Q: The target is a bacterial NmrA-like domain-containing protein.

Target sequence: MSALSGLREVIVEAQTRLLEAAVSAGAPRFIPSDFAIDFTTLPPGSNRNLDLRREFKERVDRAPIAATSIMNGAFADMLTGVAPIILFKRRRILYWQDADQRMDFTTKDDVAAYTAAAALDPSTPRILRIAGDQVSARELAALMTDITGERFRLFRAGGLGLLGVLIKVARTVAPQPDEIYPPWQGMQYMYNMYSGLGAFRSLDNGRYPELRWTNARDVLTRH

Starting minibinder sequence: MFFDDLSSSEIVDRVLADRRERGRRSGVFFLIYSDPAGDPLLAVLIVSLLDDGRLHVAYVDADGRVFSATLTPDELRRRLDEIRAELRRA

Structure prediction before any mutation:
């Protein structure tokens, strides 16, 4: 199993060395460091960090070893962290393009629990897709209203066209090529999420029915 | 980084402080303005600090206002004041 983060040197080159060692040692299966939104359904070039994961997936698929990727959507920590989704003081849910676009969220703990179960499973498929919750901005507004008793309203930041322009400008002005998460990289993740192209159509949560899932209400209530 | 309903001077001060504290040359700042009805409007300010103390700046907002320029901090403050004044008249 690999749980690395970084740029090309880590995601592609170091993981390739780990993959080669696993093949040489006769390991029965490799779990790459994917833990992301589904980059297999996103346009190439739309997200630098996910393009690196796509490149490594191609190397894994050519290697003589079984592999399992776990795709978890966004980490649910984004709902209460620095990501500009819920503006608690303004009581607004900030969104791009479409307030009804559902996005996949999973807590880090639930990803870890699922990964542990998958590691013990002798016959996992190539890709497992999981989500603790699938929610839209409109659903988050209703949820926050219910939790707090105060009305949360929607705040449309703009369309994906505008966000795309902002990404191009940010890459030109603030490229920071050695940063794992330069400002434009976070904007690319937002673009991917609000586009709906990486949204899971079906979930593999039920593969391990003993596991419990933390939904958006659980995350936001604890906040 | 989100700057909610700050004055132009506060925005510039926070941008300069963020550059000093983080040690990074460039940053992306989300500005939330209020229109006369109290509704929020998003703008994005993208800033690179140059060696001479000037700022390479790109600005975009949801109403389609755009500029890109190399500005002193005072020039940036004045441009943001002009934008804020336009928002109040809309």
């Amino acid at each position: 199993m690999s749980a690395l983060s970084g740029l090309r040197e880590v995601i592609v080159e170091a993981q390739t060395r780990l993959l080669e060692a696993a093949v040489s040692a006769g390991a029965p299966r490799f779990i790459p460091s994917d833990f992301a939104i589904d980059f297999t359904t996103l346009p190439p070039g739309s997200n630098r960090n996910l393009d690196l994961r796509r490149e490594f997936k191609e190397r894994v698929d050519r290697a003589p070893i079984a592999a399992t990727s776990i795709m978890n959507g966004a980490f649910a920590d984004m709902l209460t962290g620095v990501a500009p989704i819920i503006l608690f003081k303004r009581r607004r849910i900030l969104y791009w393009q479409d307030a009804d676009q559902r996005m996949d969220f999973t807590t880090k703990d639930d990803v870890a629990a699922y990964t542990a179960a998958a590691a013990l499973d002798p016959s996992t498929p190539r890709i497992l897709r999981i989500a603790g919750d699938q929610v839209s901005a409109r659903e988050l507004a209703a949820l926050m209203t219910d939790i707090t008793g105060e009305r949360f309203r929607l705040f449309r930041a703009g369309g994906l066209g505008l966000l795309g322009v902002l990404i191009k400008v940010a890459r030109t002005v603030a490229p920071q090529p050695d940063e794992i998460y330069p400002p434009w990289q976070g904007m690319q993740y937002m673009y991917n999420m609000y586009s709906g192209l990486g949204a899971f159509r079906s979930l593999d949560n039920g593969r391990y029915p003993e596991l419990r899932w933390t939904n958006a209400r659980d995350v936001l209530t604890r906040h | 980084m989100f700057f909610d309903d700050l004055s132009s001077s506060e925005i510039v001060d926070r941008v300069l402080a963020d550059r000093r504290e983080r040690g990074r040359r460039s940053g992306v700042f989300f500005l939330i303005y209020s229109d006369p009805a109290g509704d929020p409007l998003l703008a994005v300010l993208i800033v690179s600090l140059l060696d001479d103390g000037r700022l390479h700046v790109a600005y975009v907002d949801a109403d389609g206002r755009v500029f890109s320029a190399t500005l002193t901090p005072d020039e940036l403050r004045r441009r943001l004041d002009e934008i804020r004044a336009e928002l109040r008249r809309a």

Every structure and effect on binding discussed here is computed rather than measured.

What happens with S26A in the binder's first strand, plus L41I and L42V in its second?

A: Predicted affinity is lower. In the starting design, binder S26 rests against target A174 and makes a backbone hydrogen bond to Q176. Binder L42 sits against target W96, F155 and A157, while L41 only grazes that phenylalanine. A shorter valine may not reach across the aromatic patch, but the variant has no reliable pose to confirm this.

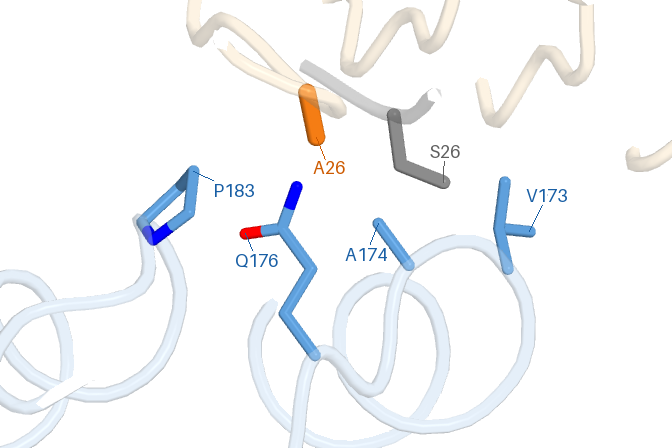
S26A near target V173, A174, Q176 and P183, with the old side chain gray, the new one orange and target residues blue. These views use one predicted model apiece and draw its polar contacts as dashes; the description keeps to bonds found in a majority of the models.

Q: What about D4R, in the binder's opening loop, with S26P and L42R?

A: This variant ranks lower, and its placement is uncertain. The incumbent's D4 forms a salt bridge with target R90, so arginine would put like charges together. Proline can distort a strand, and L42R brings a charge to a hydrophobic patch. Any of the three could be responsible.

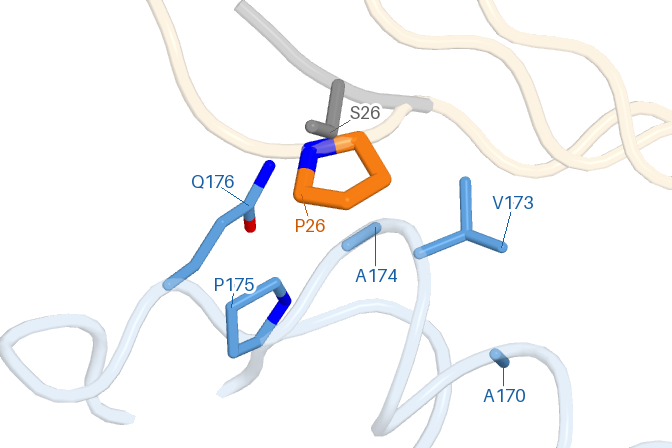
S26P, laid onto the earlier design's pose, near target A174, P175 and Q176.

Q: How do the strand mutations V28Y, I32V and L42T fare?

A: Predicted binding is essentially unchanged, so the incumbent stays. The pose shifts, and tyrosine only brushes target P183, where valine sits snugly. Binder position 32 lets go of target L87, R90 and F155, and position 42 leaves its aromatic patch. Links from binder S26, S34 and D39 also disappear, while V60 gains target V169. The contacts do not explain why so many losses cost so little.

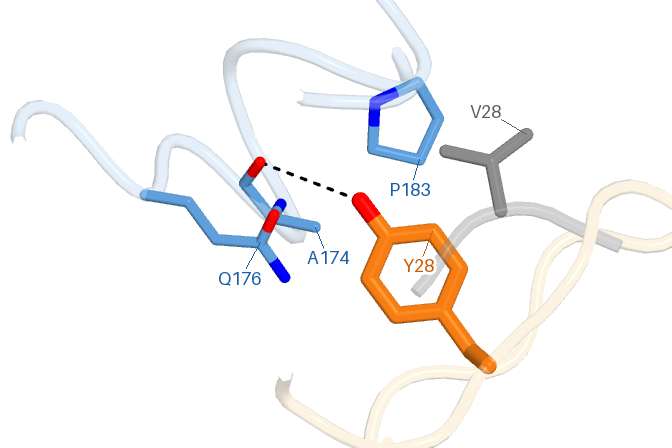
V28Y near target A174, Q176 and P183, with the old binder laid onto the new pose.

Q: And D5Y, V28I and G38Q?

A: Predicted binding is reduced. In the incumbent, loop residue D5 and strand residue G38 lightly touch target R90 and R92 respectively, and V28 meets target P183. Removing an acid and adding bulk near those arginines may be unfavorable, though the new side chains cannot be placed reliably.

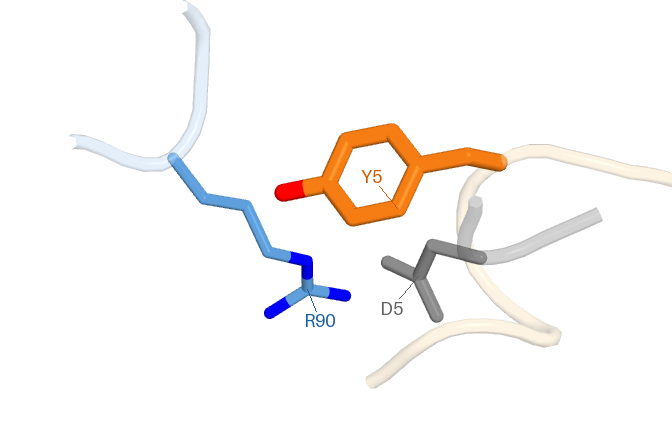
D5Y beside target R90, laid onto the earlier design's pose.

Q: What if D4R and S26P are paired with Y33V in the first strand?

A: The variant is inferior by the score, with no dependable pose. Binder Y33 has only a glancing contact with target R90 to lose. The likelier costs are reversing the charge that pairs with R90 and putting proline where the binder's backbone bonds to target Q176, but neither is tested alone.

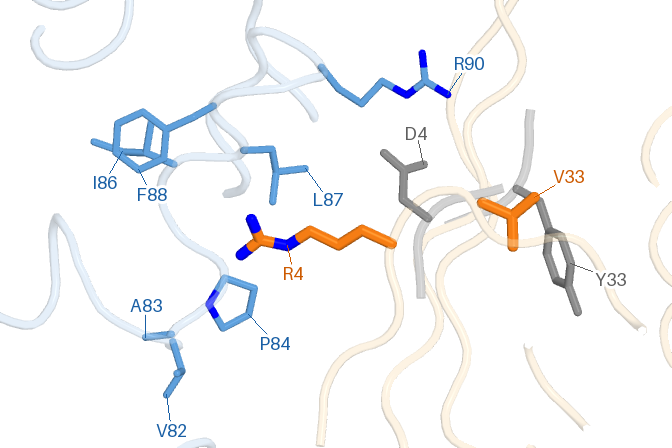
D4R and Y33V with target P84, L87, F88 and R90.

Q: What comes of L42V and I46V in the second strand, with A62S in a loop?

A: This is expected to be a weaker binder. The incumbent's I46 lies against target V169 and V173, and its A62 skims target A157 and L162. Trimming both L42 and I46 plausibly buries less hydrophobic surface, while serine adds a polar group at the edge. How the variant docks is unresolved.

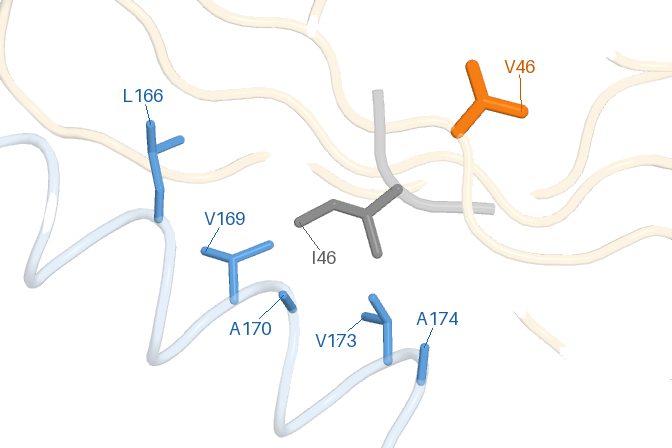
I46V among target L166, V169, A170 and V173.

Q: How about F2R in the opening loop, with V28A and I46Q?

A: It ranks lower. All three mutations alter hydrophobic contacts: binder F2 with target P84, L87 and L94, V28 with target P183, and I46 with the two target valines. Charged, smaller or polar replacements probably suit these surfaces poorly, and no trustworthy pose emerges.

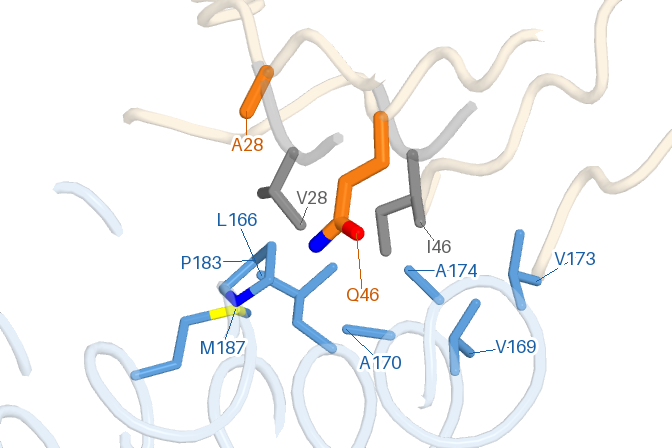
I46Q and V28A, laid onto the earlier design's pose, near target V169, V173, P183 and M187.

Q: What do the strand mutations V28L, Y33V and L41H do?

A: Predicted affinity is much higher, and this variant becomes the incumbent. Leucine keeps target P183 and also reaches M187, a fitting nonpolar partner. Binder V33 has no lasting contact, and H41 grazes target F155 just as leucine does.

Elsewhere, binder F2 gains target R90, F30 gains target P84, and D5 forms a salt bridge with target K89. Binder D4 loses its packing and S34 its hydrogen bond to target R90, and D39 loses its salt bridge to target R92. With so much rearranged, no single mutation earns the credit.

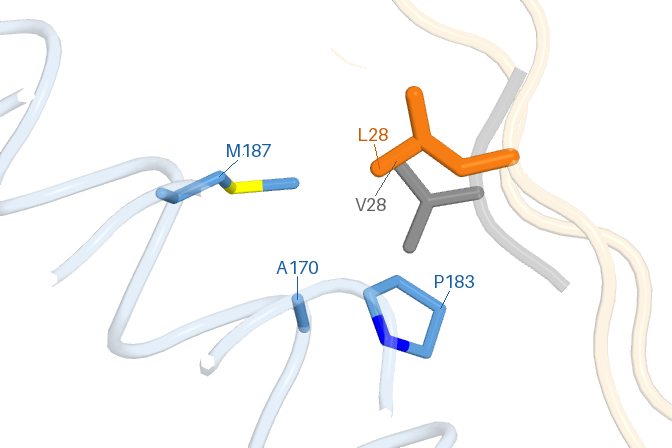
V28L with target A170, P183 and M187.

Q: From there, what about L42A, I46Q and A62I?

A: Predicted binding is sharply reduced. The incumbent's L42 covers target L94, W96, F155 and A157, its I46 meets target A170 and V173, and its A62 just reaches target L162. Alanine would leave much of the first patch uncovered, and glutamine would bring an amide to the second. That remains inference, since the variant cannot be placed with confidence.

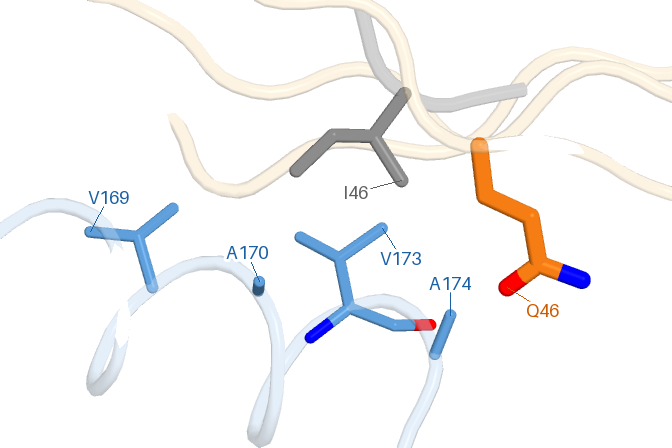
I46Q facing target V169, A170, V173 and A174.

Q: And D5K, L28Y and I46L?

A: The variant ranks far lower and lacks a clear pose. Binder D5 pairs with target K89 and R90, which lysine would likely repel. Tyrosine may fit differently against target P183 and M187, although an earlier variant carries it without a net penalty. I46L keeps hydrophobicity but moves the side chain's branch, with an effect that cannot be separated here.

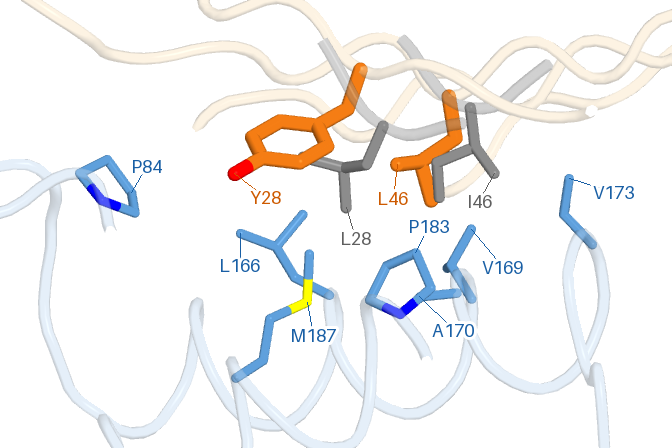
I46L and L28Y near target V169, V173, P183 and M187.

Q: What happens with R25H in a loop, I46M, and V66L in the fourth strand?

A: A much weaker binder is expected. In the incumbent, R25 brushes target Q176, while I46 and V66 press on the target helix bearing V169, A170 and V173. Both of those binder residues are beta-branched, which favors strands, so their replacements may have the right chemistry but a less suitable shape. Their new contacts are uncertain.

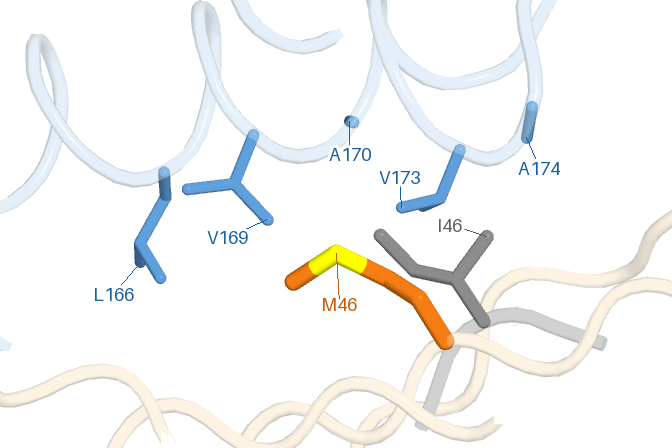
I46M beside target L166, V169, A170 and V173.

Q: How do D13E in the first helix, F30N in the first strand and H56R in the third fare?

A: Predicted binding is improved, and all three carry forward. Arginine lies against target V173 as histidine does, asparagine keeps only a trace of phenylalanine's contact with target P84, and binder position 13 has no steady contact either way. Binder S48 gains target V173 and A174, while D5 loses its bridge to target K89. A closer fit around V173 may explain the gain, though its source is not isolated.

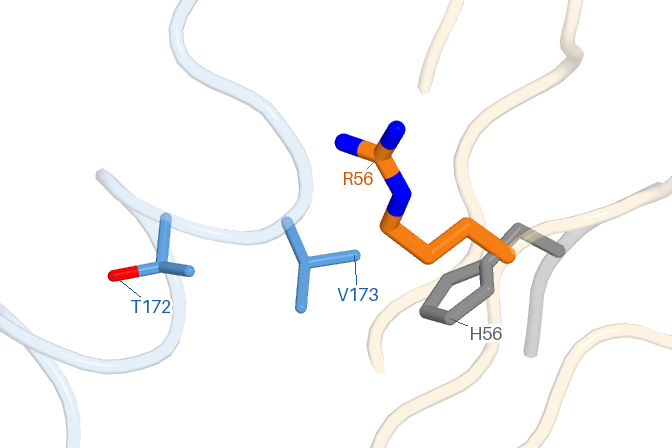
H56R next to target T172 and V173.

Q: What about L28V and S34E in the first strand, with P40D in the second?

A: This variant is superior by the score and takes over as incumbent. Binder P40 rests on target R92 and F155; aspartate keeps the F155 contact and forms a salt bridge with R92. Binder D5 regains target K89, and E34 has no stable partner. Better charge pairing is a plausible reason. The restored V28 touches both target P183 and M187, so leucine is not needed for that reach.

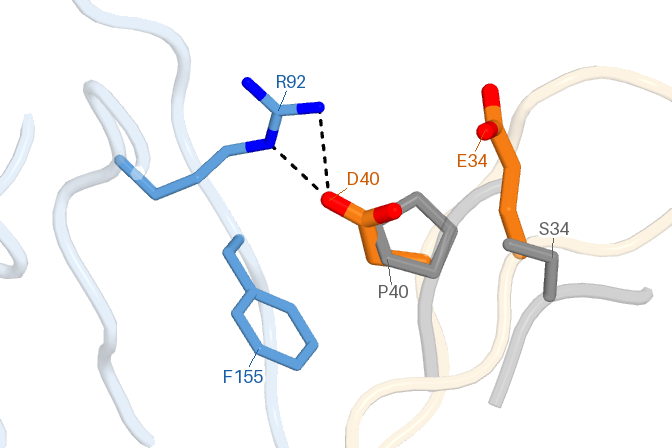
P40D and S34E with target R92 and F155.

Q: What follows from F2V, D35P and A62S?

A: Predicted affinity is much lower, and the docking becomes uncertain. The incumbent's F2 spreads across target P84, L87 and R90, probably more than valine can cover. Binder D35 has no steady contact, but proline could disturb its strand. Serine replaces an alanine that lightly touches target L162.

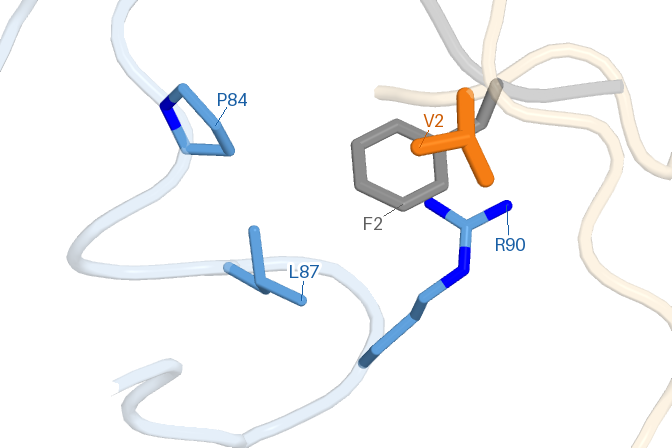
F2V, laid onto the earlier design's pose, near target P84, L87 and R90.

Q: And A62S with S68E in the fourth strand and R79A in the second helix?

A: It ranks far lower, without a reliable pose. Neither S68 nor R79 of the binder holds on to the target, and A62 only skims target L162, so the contacts do not explain a drop this large.

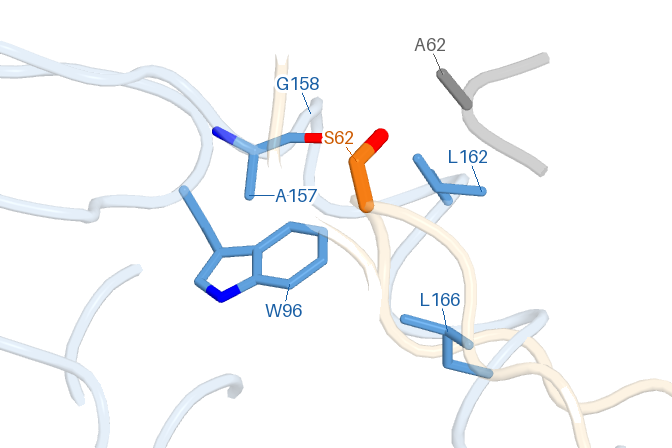
A62S, laid onto the earlier design's pose, near target W96, A157 and L162.

Q: What if A62S and R79A come with A43G in the second strand?

A: Predicted binding is greatly reduced, again with no clear placement. Binder A43 makes no lasting target contact, but it lies between the interface residues L42 and V44, and glycine might loosen that strand. The two mutations shared with the previous variant could equally be responsible.

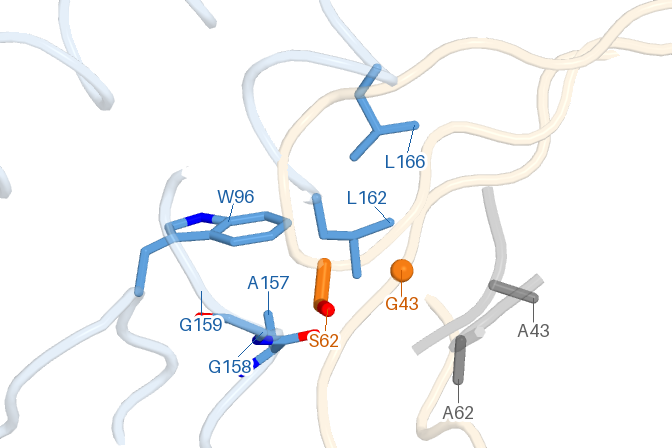
A62S and A43G, laid onto the earlier design's pose, near target W96, A157, L162 and L166.

Q: How do F2V and A62S fare with L49F in the second strand?

A: This is expected to be a weaker binder. Valine merely grazes target P84 and gives up L87 and R90. Binder S62 brushes target A157 and L162, and position 49 has no steady contact before or after. Binder I32 and D40 gain contacts with target R90, but D5, L42 and S48 lose target K89, W96 and A174 respectively. The missing phenylalanine ring is a likely cost, although A62S accompanies both F2V variants.

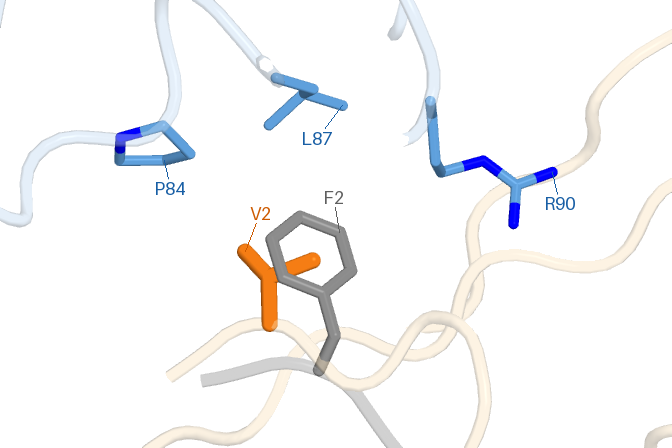
F2V with target P84, L87 and R90.

Q: Which design ranks highest overall?

A: The incumbent carrying D13E, F30N, Y33V, S34E, P40D, L41H and H56R, with position 28 back to valine. Its predicted affinity is far higher than the starting design's, and its interface is modelled with confidence.

Final sequence: MFFDDLSSSEIVERVLADRRERGRRSGVFNLIVEDPAGDDHLAVLIVSLLDDGRLRVAYVDADGRVFSATLTPDELRRRLDEIRAELRRA

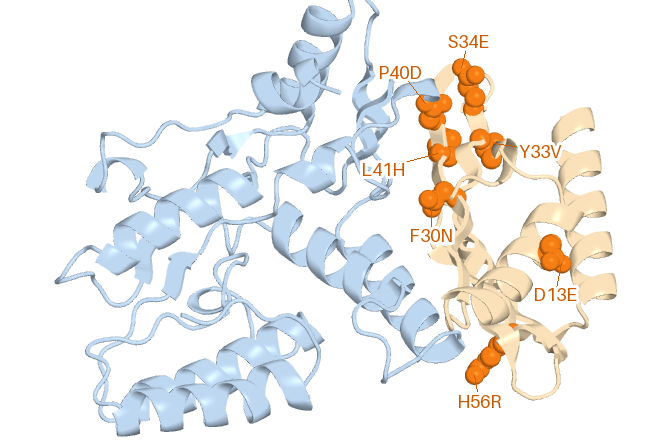
The final complex, with the target pale blue, the binder pale orange and side chains that differ from the start as orange spheres.

Q: What does this target want from a binder?

A: The predictions favor a hydrophobic sheet face. Binder L42 covers target W96, F155 and A157, with I32 also on that phenylalanine. Binder V44, I46, V60 and V66, all beta-branched, line the target helix from L166 to V173. Valine or leucine at binder position 28 suits target P183 and M187, and an aromatic ring at position 2 spans target P84, L87 and R90.

Around that face, they favor acids opposite basic residues: binder D5 with target K89 and R90, and D40 with target R92. Hydrogen bonds complete the edge, from binder R25 to target E179, S48 to target V173 and Q176, and R56 to target T172.

The predictions lean against shrinking F2 or L42, replacing I46, putting positive charge at binder positions 4 or 5, and introducing proline into the first strand. Every variant that changes A62 also ranks lower, despite its slight contact. Since the mutations always come in groups, these are recurring patterns rather than effects established for single residues.